Engineer: The surface this antibody Fv covers spans strands, loops and a helical stretch of Chromobox protein 3-like, from Aphis.

The target sequence is: MGNRKKYIFDPHKDPFINGYKCGLRPRAILAVVKIRGSRYCIMKWKGTEDASFVKYTFARDKFPVIVIKFYEQLAIQLQRE

The starting design is: VH: EVQLLESGGDLIQPGGSLRLSCAASGVTLSNYSMSWVRQAPGKGLEWVSIIIIGGFEYYADSVKGRFTISRDNSKNTLYLQMHSLRAEDTAVYYCARWIYVAGFSVWGKGTTVTVSS VL: DIVMTQSPSFLSASVGDRVTITCRASQGDDDVLAWYQQKPGKAPKLLIQAVSILSSGVPSRFSGSGSGTEFTLTISSLQPEDFATYYCQQSEVIPFTFGQGTKVEIK

Folding the sequences together gives this model.
Amino acid sequence: MGNRKKYIFDPHKDPFINGYKCGLRPRAILAVVKIRGSRYCIMKWKGTEDASFVKYTFARDKFPVIVIKFYEQLAIQLQRE
Amino acid sequence: EVQLLESGGDLIQPGGSLRLSCAASGVTLSNYSMSWVRQAPGKGLEWVSIIIIGGFEYYADSVKGRFTISRDNSKNTLYLQMHSLRAEDTAVYYCARWIYVAGFSVWGKGTTVTVSS
Amino acid sequence: DIVMTQSPSFLSASVGDRVTITCRASQGDDDVLAWYQQKPGKAPKLLIQAVSILSSGVPSRFSGSGSGTEFTLTISSLQPEDFATYYCQQSEVIPFTFGQGTKVEIK
Repeated sequence: MGNRKKYIFDPHKDPFINGYKCGLRPRAILAVVKIRGSRYCIMKWKGTEDASFVKYTFARDKFPVIVIKFYEQLAIQLQRE
Repeated sequence: EVQLLESGGDLIQPGGSLRLSCAASGVTLSNYSMSWVRQAPGKGLEWVSIIIIGGFEYYADSVKGRFTISRDNSKNTLYLQMHSLRAEDTAVYYCARWIYVAGFSVWGKGTTVTVSS
Repeated sequence: DIVMTQSPSFLSASVGDRVTITCRASQGDDDVLAWYQQKPGKAPKLLIQAVSILSSGVPSRFSGSGSGTEFTLTISSLQPEDFATYYCQQSEVIPFTFGQGTKVEIK
């Protein structure tokens, strides 16, 4: 195994931990919000029930289909509201 | 039908503590971002706190360090734990469901907190 | 924080009047602005989402417009049930902020 450090996904310790960089794959965007001038996706990850914040631009560039699906579902929801 | 019902408002002295509850029906709270919004007598609306999907919490500066938002998914209930209450915390407290882009789409009926000697 | 300023704070009008309420944001953003109606003793009710989208069940006499820092709520022909207090709100940037409110009363 050597000295290779395993990257642990723990959003309770760091809400901004990027699950993709921990080896996880995205399941869905749960919400979008602006915090301190930056837009974040709240990303749910495959293989865990936990979510974390991912910068919108990262999600848009890396997971464009996930972003598109979120906005399609949002448009449907807004018609009911 | 989505309904939100707040409870736990009371008359309390400055420095006191109080826990507000918001019971939900027709909706699973863990699927939504939920917020507390308050309104002082004769005044406008003031956002207090939100618990975002995934469990992330944010607070208005005026209550940061004194109030804690939480939820109990088994009871489908949102809470606001308030400590070190001040006269300026006197208000009707509403729980509300936040939807990105839409705003606060569903509101409870409110519960009244009065902080006075 | 984005400060939302409504004008007027108070408005006296008659049934049938056209009413316009203005909301100004201290900073321009992505035009994520809501309008709420509140009657005395009641919780606020969402009227308009995203500047101009009417919420379900809201009469077509209500409309919203604007962009950048300036937004308006218009009631084209005021009805007796429209006498209430109206609030704008920017609803994307934490902390969320409301205008101070506009009370619409019968003349």

Analyst: Every structure and binding effect here is a computed prediction, with nothing measured. Numbering runs sequentially along each chain, without an antibody scheme. Binder residues are marked heavy or light, and unmarked ones belong to the target.

Engineer: Heavy Y100, in CDR-H3, rests against V32, F70, Y71 and L74. What does heavy Y100L do?

Analyst: It is expected to hurt badly, and no reliable binding pose emerges. Leucine is hydrophobic but probably cannot span this patch between strand and helix as the aromatic ring does.

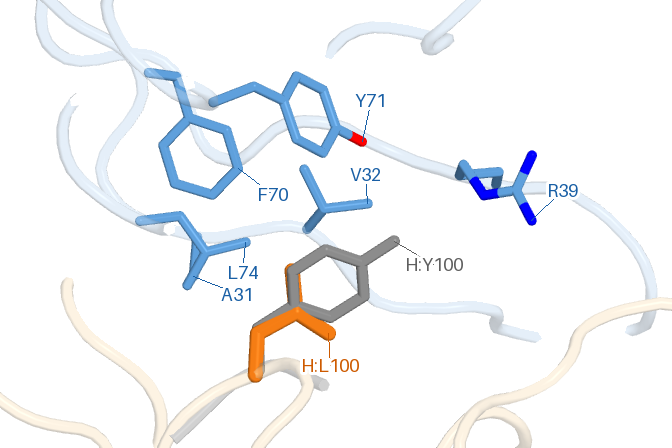
Heavy Y100L is overlaid on the earlier pose near V32, F70, Y71 and L74, with the old side chain gray, the new one orange and target residues blue. Dashes in these pictures mark polar contacts in a single prediction; the text goes by what most predictions agree on, which may be fewer bonds.

Engineer: And heavy Y100L + light S55H? That CDR-L2 serine hydrogen-bonds to the backbone of E81.

Analyst: This variant greatly underperforms the start in silico, again without a dependable pose. Losing the tyrosine could be enough, so histidine's effect is unclear.

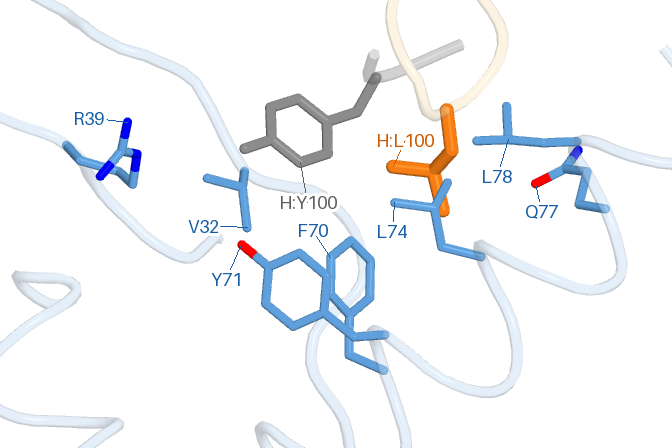
Heavy Y100L is superimposed on the earlier pose beside V32, F70, Y71 and L74.

Engineer: Light D30, in CDR-L1, forms salt bridges with K34 and R39. How about light D30Q + light S55Y?

Analyst: The pair is expected to hurt severely, leaving the binder's placement uncertain. Glutamine lacks the charge that suits those basic residues, and tyrosine may crowd E81.

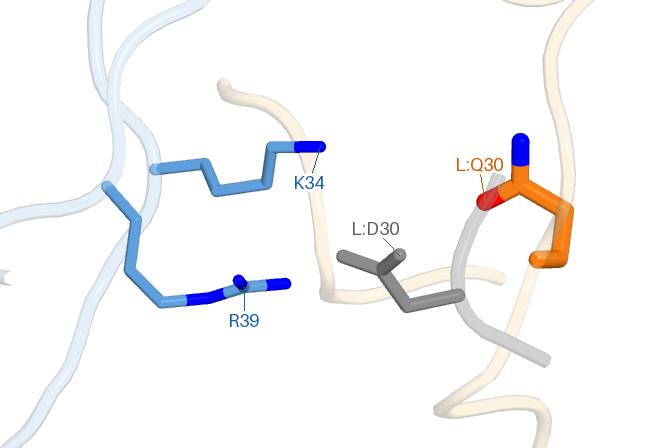
Light D30Q is laid onto the earlier pose with K34 and R39.

Engineer: Light S55D + light S56A changes both serines that bond to E81, the second through its own backbone. What happens?

Analyst: In silico it underperforms by a wide margin, with no convincing pose. Alanine can still make a backbone bond, so repulsion between aspartate and E81 is plausible, though neither change is isolated.

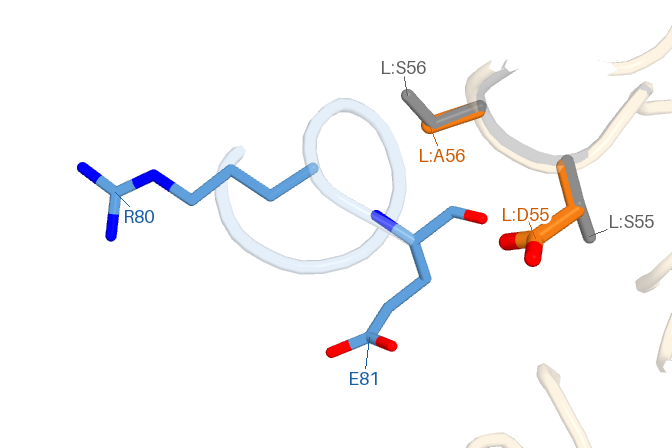
Light S55D + light S56A is overlaid on the earlier pose near R80 and E81.

Engineer: What about light D29V + light S55R? The aspartate makes a salt bridge with K34.

Analyst: These changes are expected to hurt greatly, and the docking is unresolved. Valine cannot pair with lysine, while arginine, despite a charge complementary to E81, may be too large for the serine's place.

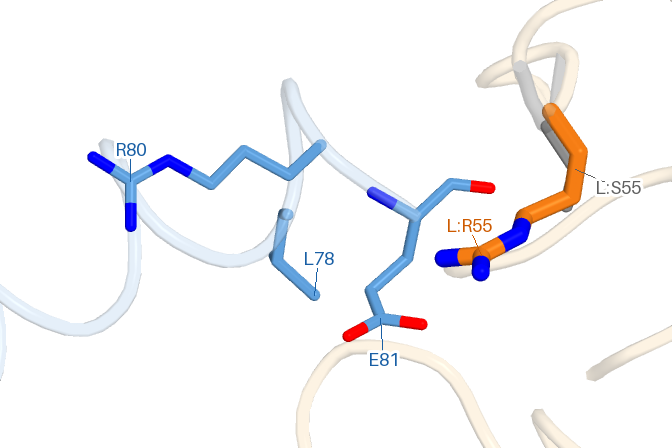
Light S55R is placed on the earlier pose beside L78, R80 and E81.

Engineer: Heavy I53 in CDR-H2 touches L30, while framework residue light Q49 lies against E81 and bonds to its backbone. How does heavy I53V + light Q49W fare?

Analyst: It underperforms in silico and lacks a trustworthy pose. Valine may reach L30 less well, or tryptophan may fit poorly by E81.

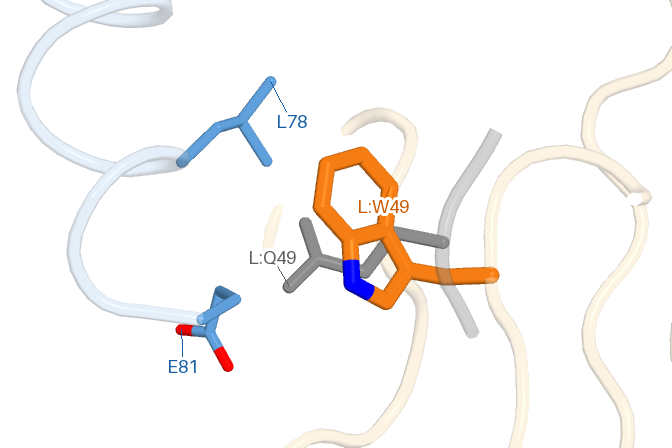
Light Q49W is shown with L78 and E81.

Engineer: Consider heavy Y32N + heavy F56W. The CDR-H1 tyrosine grazes Q77, and the CDR-H2 phenylalanine sits against P15, I42, A51, S52 and F53.

Analyst: The predicted result is about level, so the start remains the best design so far. Tryptophan keeps the same partners, asparagine has no lasting contact, and light I94 picks up I35. The patch seems to accept either aromatic ring.

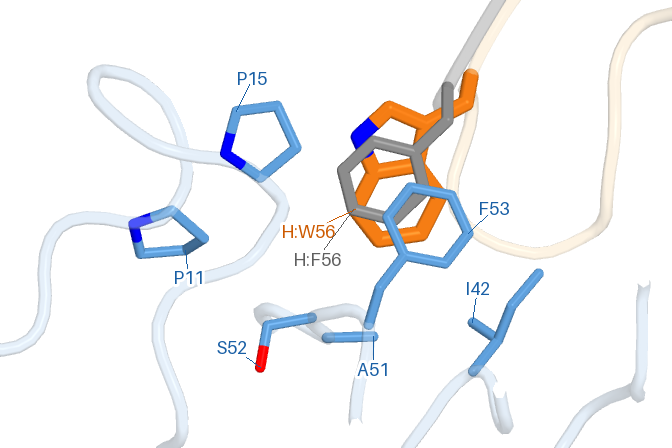
Heavy F56W appears among P15, I42, A51, S52 and F53.

Engineer: What of heavy Y100A + light D30G, replacing the ring by F70 and the charge by K34 and R39?

Analyst: It underperforms sharply in silico, and no pose is credible. Such small residues presumably give up both hydrophobic packing and salt bridges.

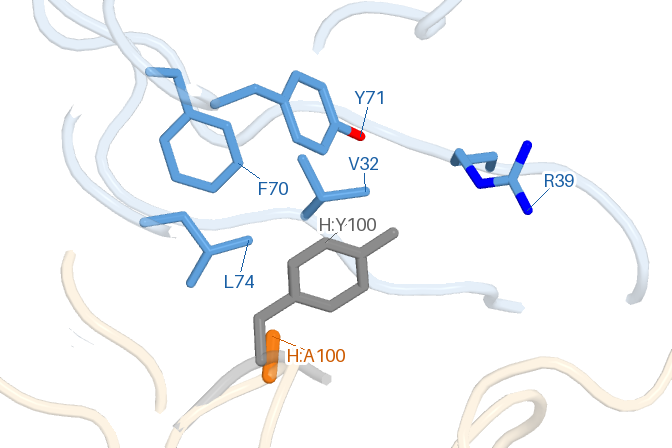
Heavy Y100A is overlaid on the earlier pose near V32, F70, Y71 and L74.

Engineer: Heavy G54 brushes A51, next to heavy I53 on L30. What comes of heavy I53W + heavy G54W?

Analyst: That is expected to hurt a great deal. The binding geometry is uncertain, but adjacent tryptophans could overcrowd CDR-H2, and the loop may need glycine's flexibility.

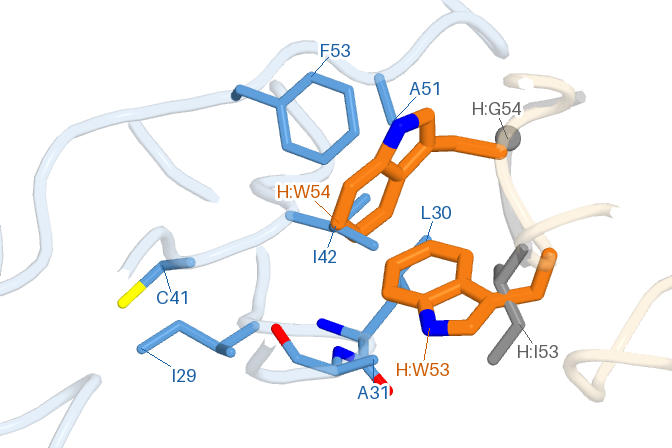
Heavy I53W + heavy G54W is laid onto the earlier pose by L30, A31 and A51.

Engineer: And heavy Y100A + light D30Y, at the F70 patch and the salt bridges to K34 and R39?

Analyst: This variant heavily underperforms in silico, with no settled pose. Tyrosine on the light chain probably replaces neither aspartate's charge nor the ring missing from CDR-H3.

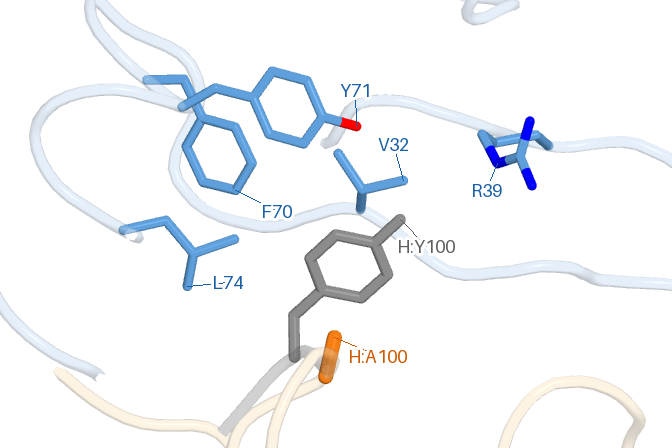
Heavy Y100A is superimposed on the earlier pose with V32, R39, F70, Y71 and L74.

Engineer: Heavy S105 in CDR-H3 hydrogen-bonds to E81, and light V93 in CDR-L3 leans on K34. What does heavy S105T + light V93E give?

Analyst: It is expected to help greatly and becomes the best design so far. Threonine trades the hydrogen bond for packing against E81. Glutamate keeps the K34 contact and bonds to the backbones of R36 and G37. Anchoring that loop in a basic neighborhood could explain the gain, although threonine may contribute too.

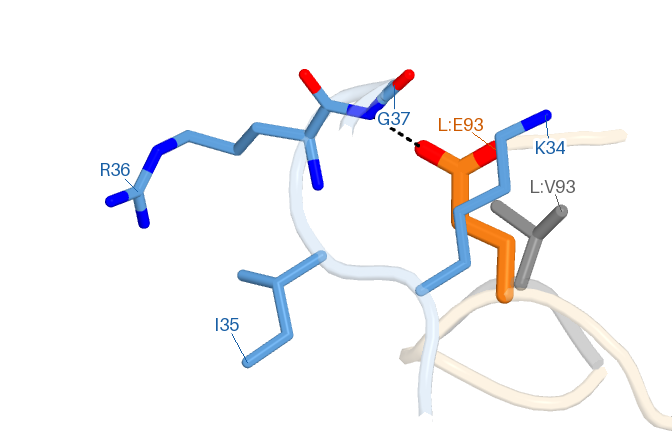
Light V93E is shown alongside K34, I35, R36 and G37.

Engineer: From there, what about heavy Y32F + heavy R97N? The tyrosine skims Q77, and the CDR-H3 arginine forms a salt bridge with E81.

Analyst: The pair underperforms markedly in silico. Neither new residue holds a contact, and heavy T105 loses E81 as well. The missing salt bridge is the likelier cause, since the tyrosine touches so little.

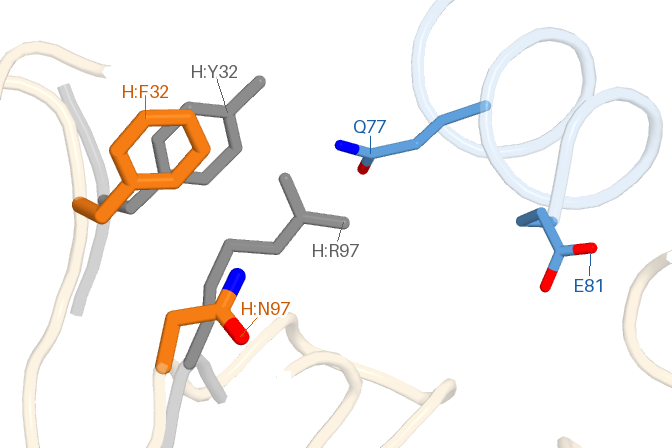
Heavy Y32F + heavy R97N appears with Q77 and E81.

Engineer: How does heavy Y100I do, where the ring meets V32, F70, Y71 and L74?

Analyst: It is expected to hurt. Isoleucine retains V32 and L74 but misses F70 and Y71. Heavy W98 gains V33, while light I94 loses it and light E92 drops its backbone bond to K34. Like leucine, isoleucine seems a poor substitute for a ring among aromatic neighbors.

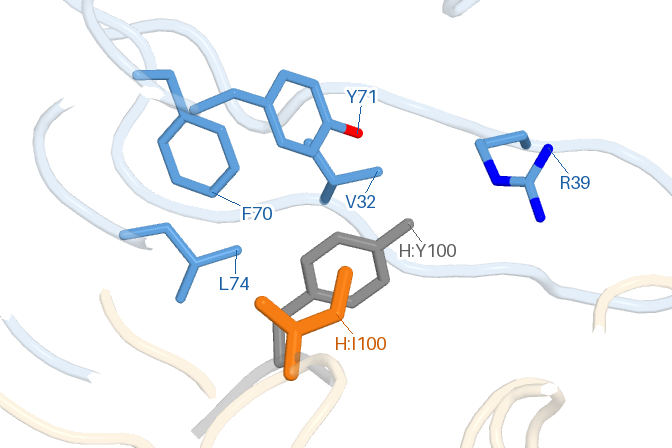
Heavy Y100I is drawn with V32, F70, Y71 and L74.

Engineer: And heavy I53P, at the contact with L30?

Analyst: Proline outperforms isoleucine in silico and is carried forward. It touches both L30 and A31. Heavy Y32 gains a hydrogen bond to Q77 and heavy W98 meets V33, though light E92 loses its backbone bond to K34. The compact ring may hold CDR-H2 in a shape suited to this strand.

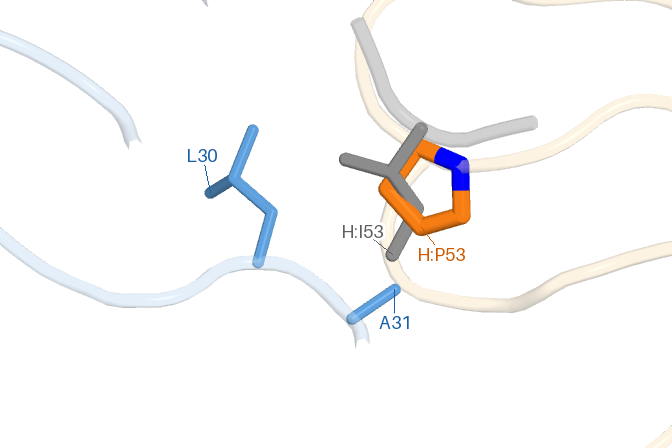
Heavy I53P is shown beside L30 and A31.

Engineer: With that proline against L30 and A31, and light S56 backbone-bonded to E81, what does heavy P53F + light S56Y do?

Analyst: The combination is expected to hurt substantially. Phenylalanine keeps L30 but loses A31. Tyrosine preserves the backbone bond and adds packing against E81, and light E92 regains its bond to K34. Losing proline's fit may outweigh those additions, but the two changes cannot be separated.

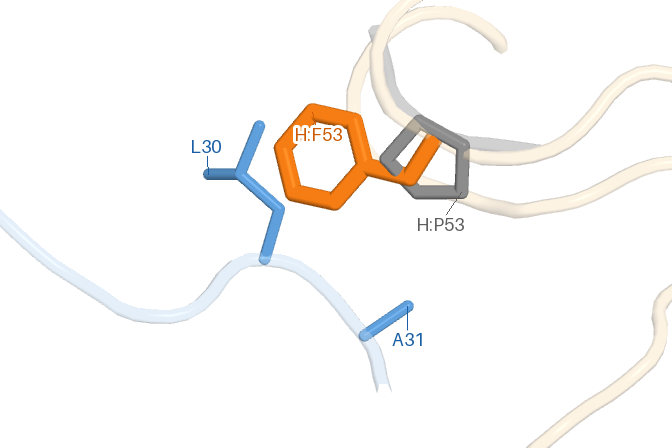
Heavy P53F is drawn next to L30 and A31.

Engineer: Heavy S30, in CDR-H1, has no consistent target contact. What about heavy S30R?

Analyst: It is expected to make little difference and is not kept. Arginine finds no regular partner either, probably because it sits too far from the target.

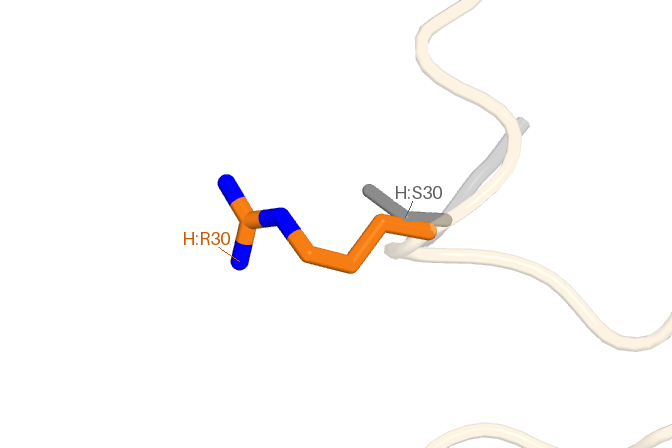
Heavy S30R is shown with no target residue close enough to draw.

Engineer: Heavy I52 in CDR-H2 now touches V33, and light Q49 bonds to the E81 backbone. How does heavy I52L + light Q49M compare?

Analyst: It outperforms the best design so far in silico, and both changes stay. Leucine shifts to I42 and F53. Methionine gives up the hydrogen bond to lie against L78 and E81, while light S55 regains its bond to the E81 backbone. Better hydrophobic fit at either site could be responsible.

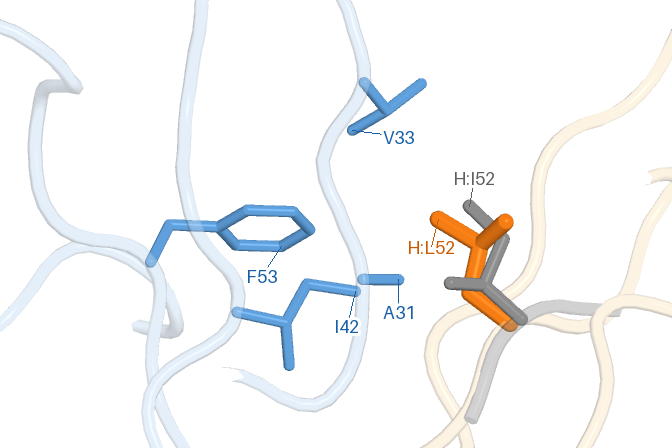
Heavy I52L appears with A31, V33, I42 and F53.

Engineer: Which design is best overall?

Analyst: The one carrying heavy I52L + heavy I53P + heavy S105T + light Q49M + light V93E. It far outperforms the start in silico, with a confidently predicted interface.

Its sequence is: VH: EVQLLESGGDLIQPGGSLRLSCAASGVTLSNYSMSWVRQAPGKGLEWVSIILPGGFEYYADSVKGRFTISRDNSKNTLYLQMHSLRAEDTAVYYCARWIYVAGFTVWGKGTTVTVSS VL: DIVMTQSPSFLSASVGDRVTITCRASQGDDDVLAWYQQKPGKAPKLLIMAVSILSSGVPSRFSGSGSGTEFTLTISSLQPEDFATYYCQQSEEIPFTFGQGTKVEIK

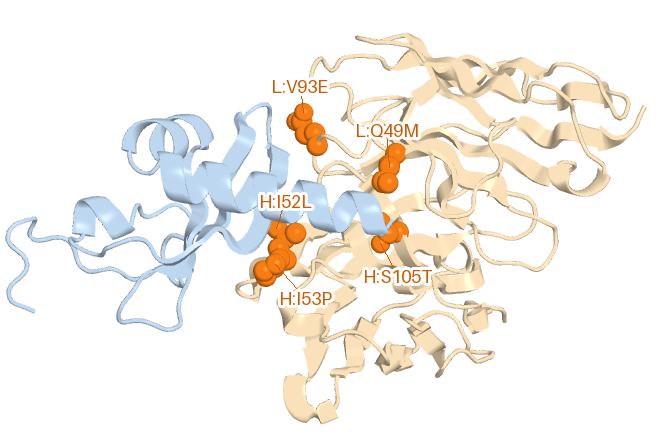
The whole final complex shows the target in pale blue and the binder in pale orange, with side chains that differ from the start as orange spheres.

Engineer: What does this target want from a binder?

Analyst: The predictions favor a hydrophobic center flanked by complementary charges. Heavy Y100 supplies an aromatic ring for V32, F70, Y71 and L74. Along the strands, they favor proline at heavy 53 and an aromatic at heavy 56, with heavy L52 reaching I42 and F53. Acidic light D29, D30, E92 and E93 suit the basic stretch from K34 to R39. Around E81, the preferred arrangement has positive heavy R97, small heavy T105, flexible, nonpolar light M49 and serines at light 55 and 56.

They argue most directly against aliphatic replacements for heavy Y100. Removing salt bridges, adding bulk at heavy 53 and 54, and putting larger or charged residues at light 55 also look unfavorable. Those warnings rest on paired changes, as does the support for every retained change except the proline.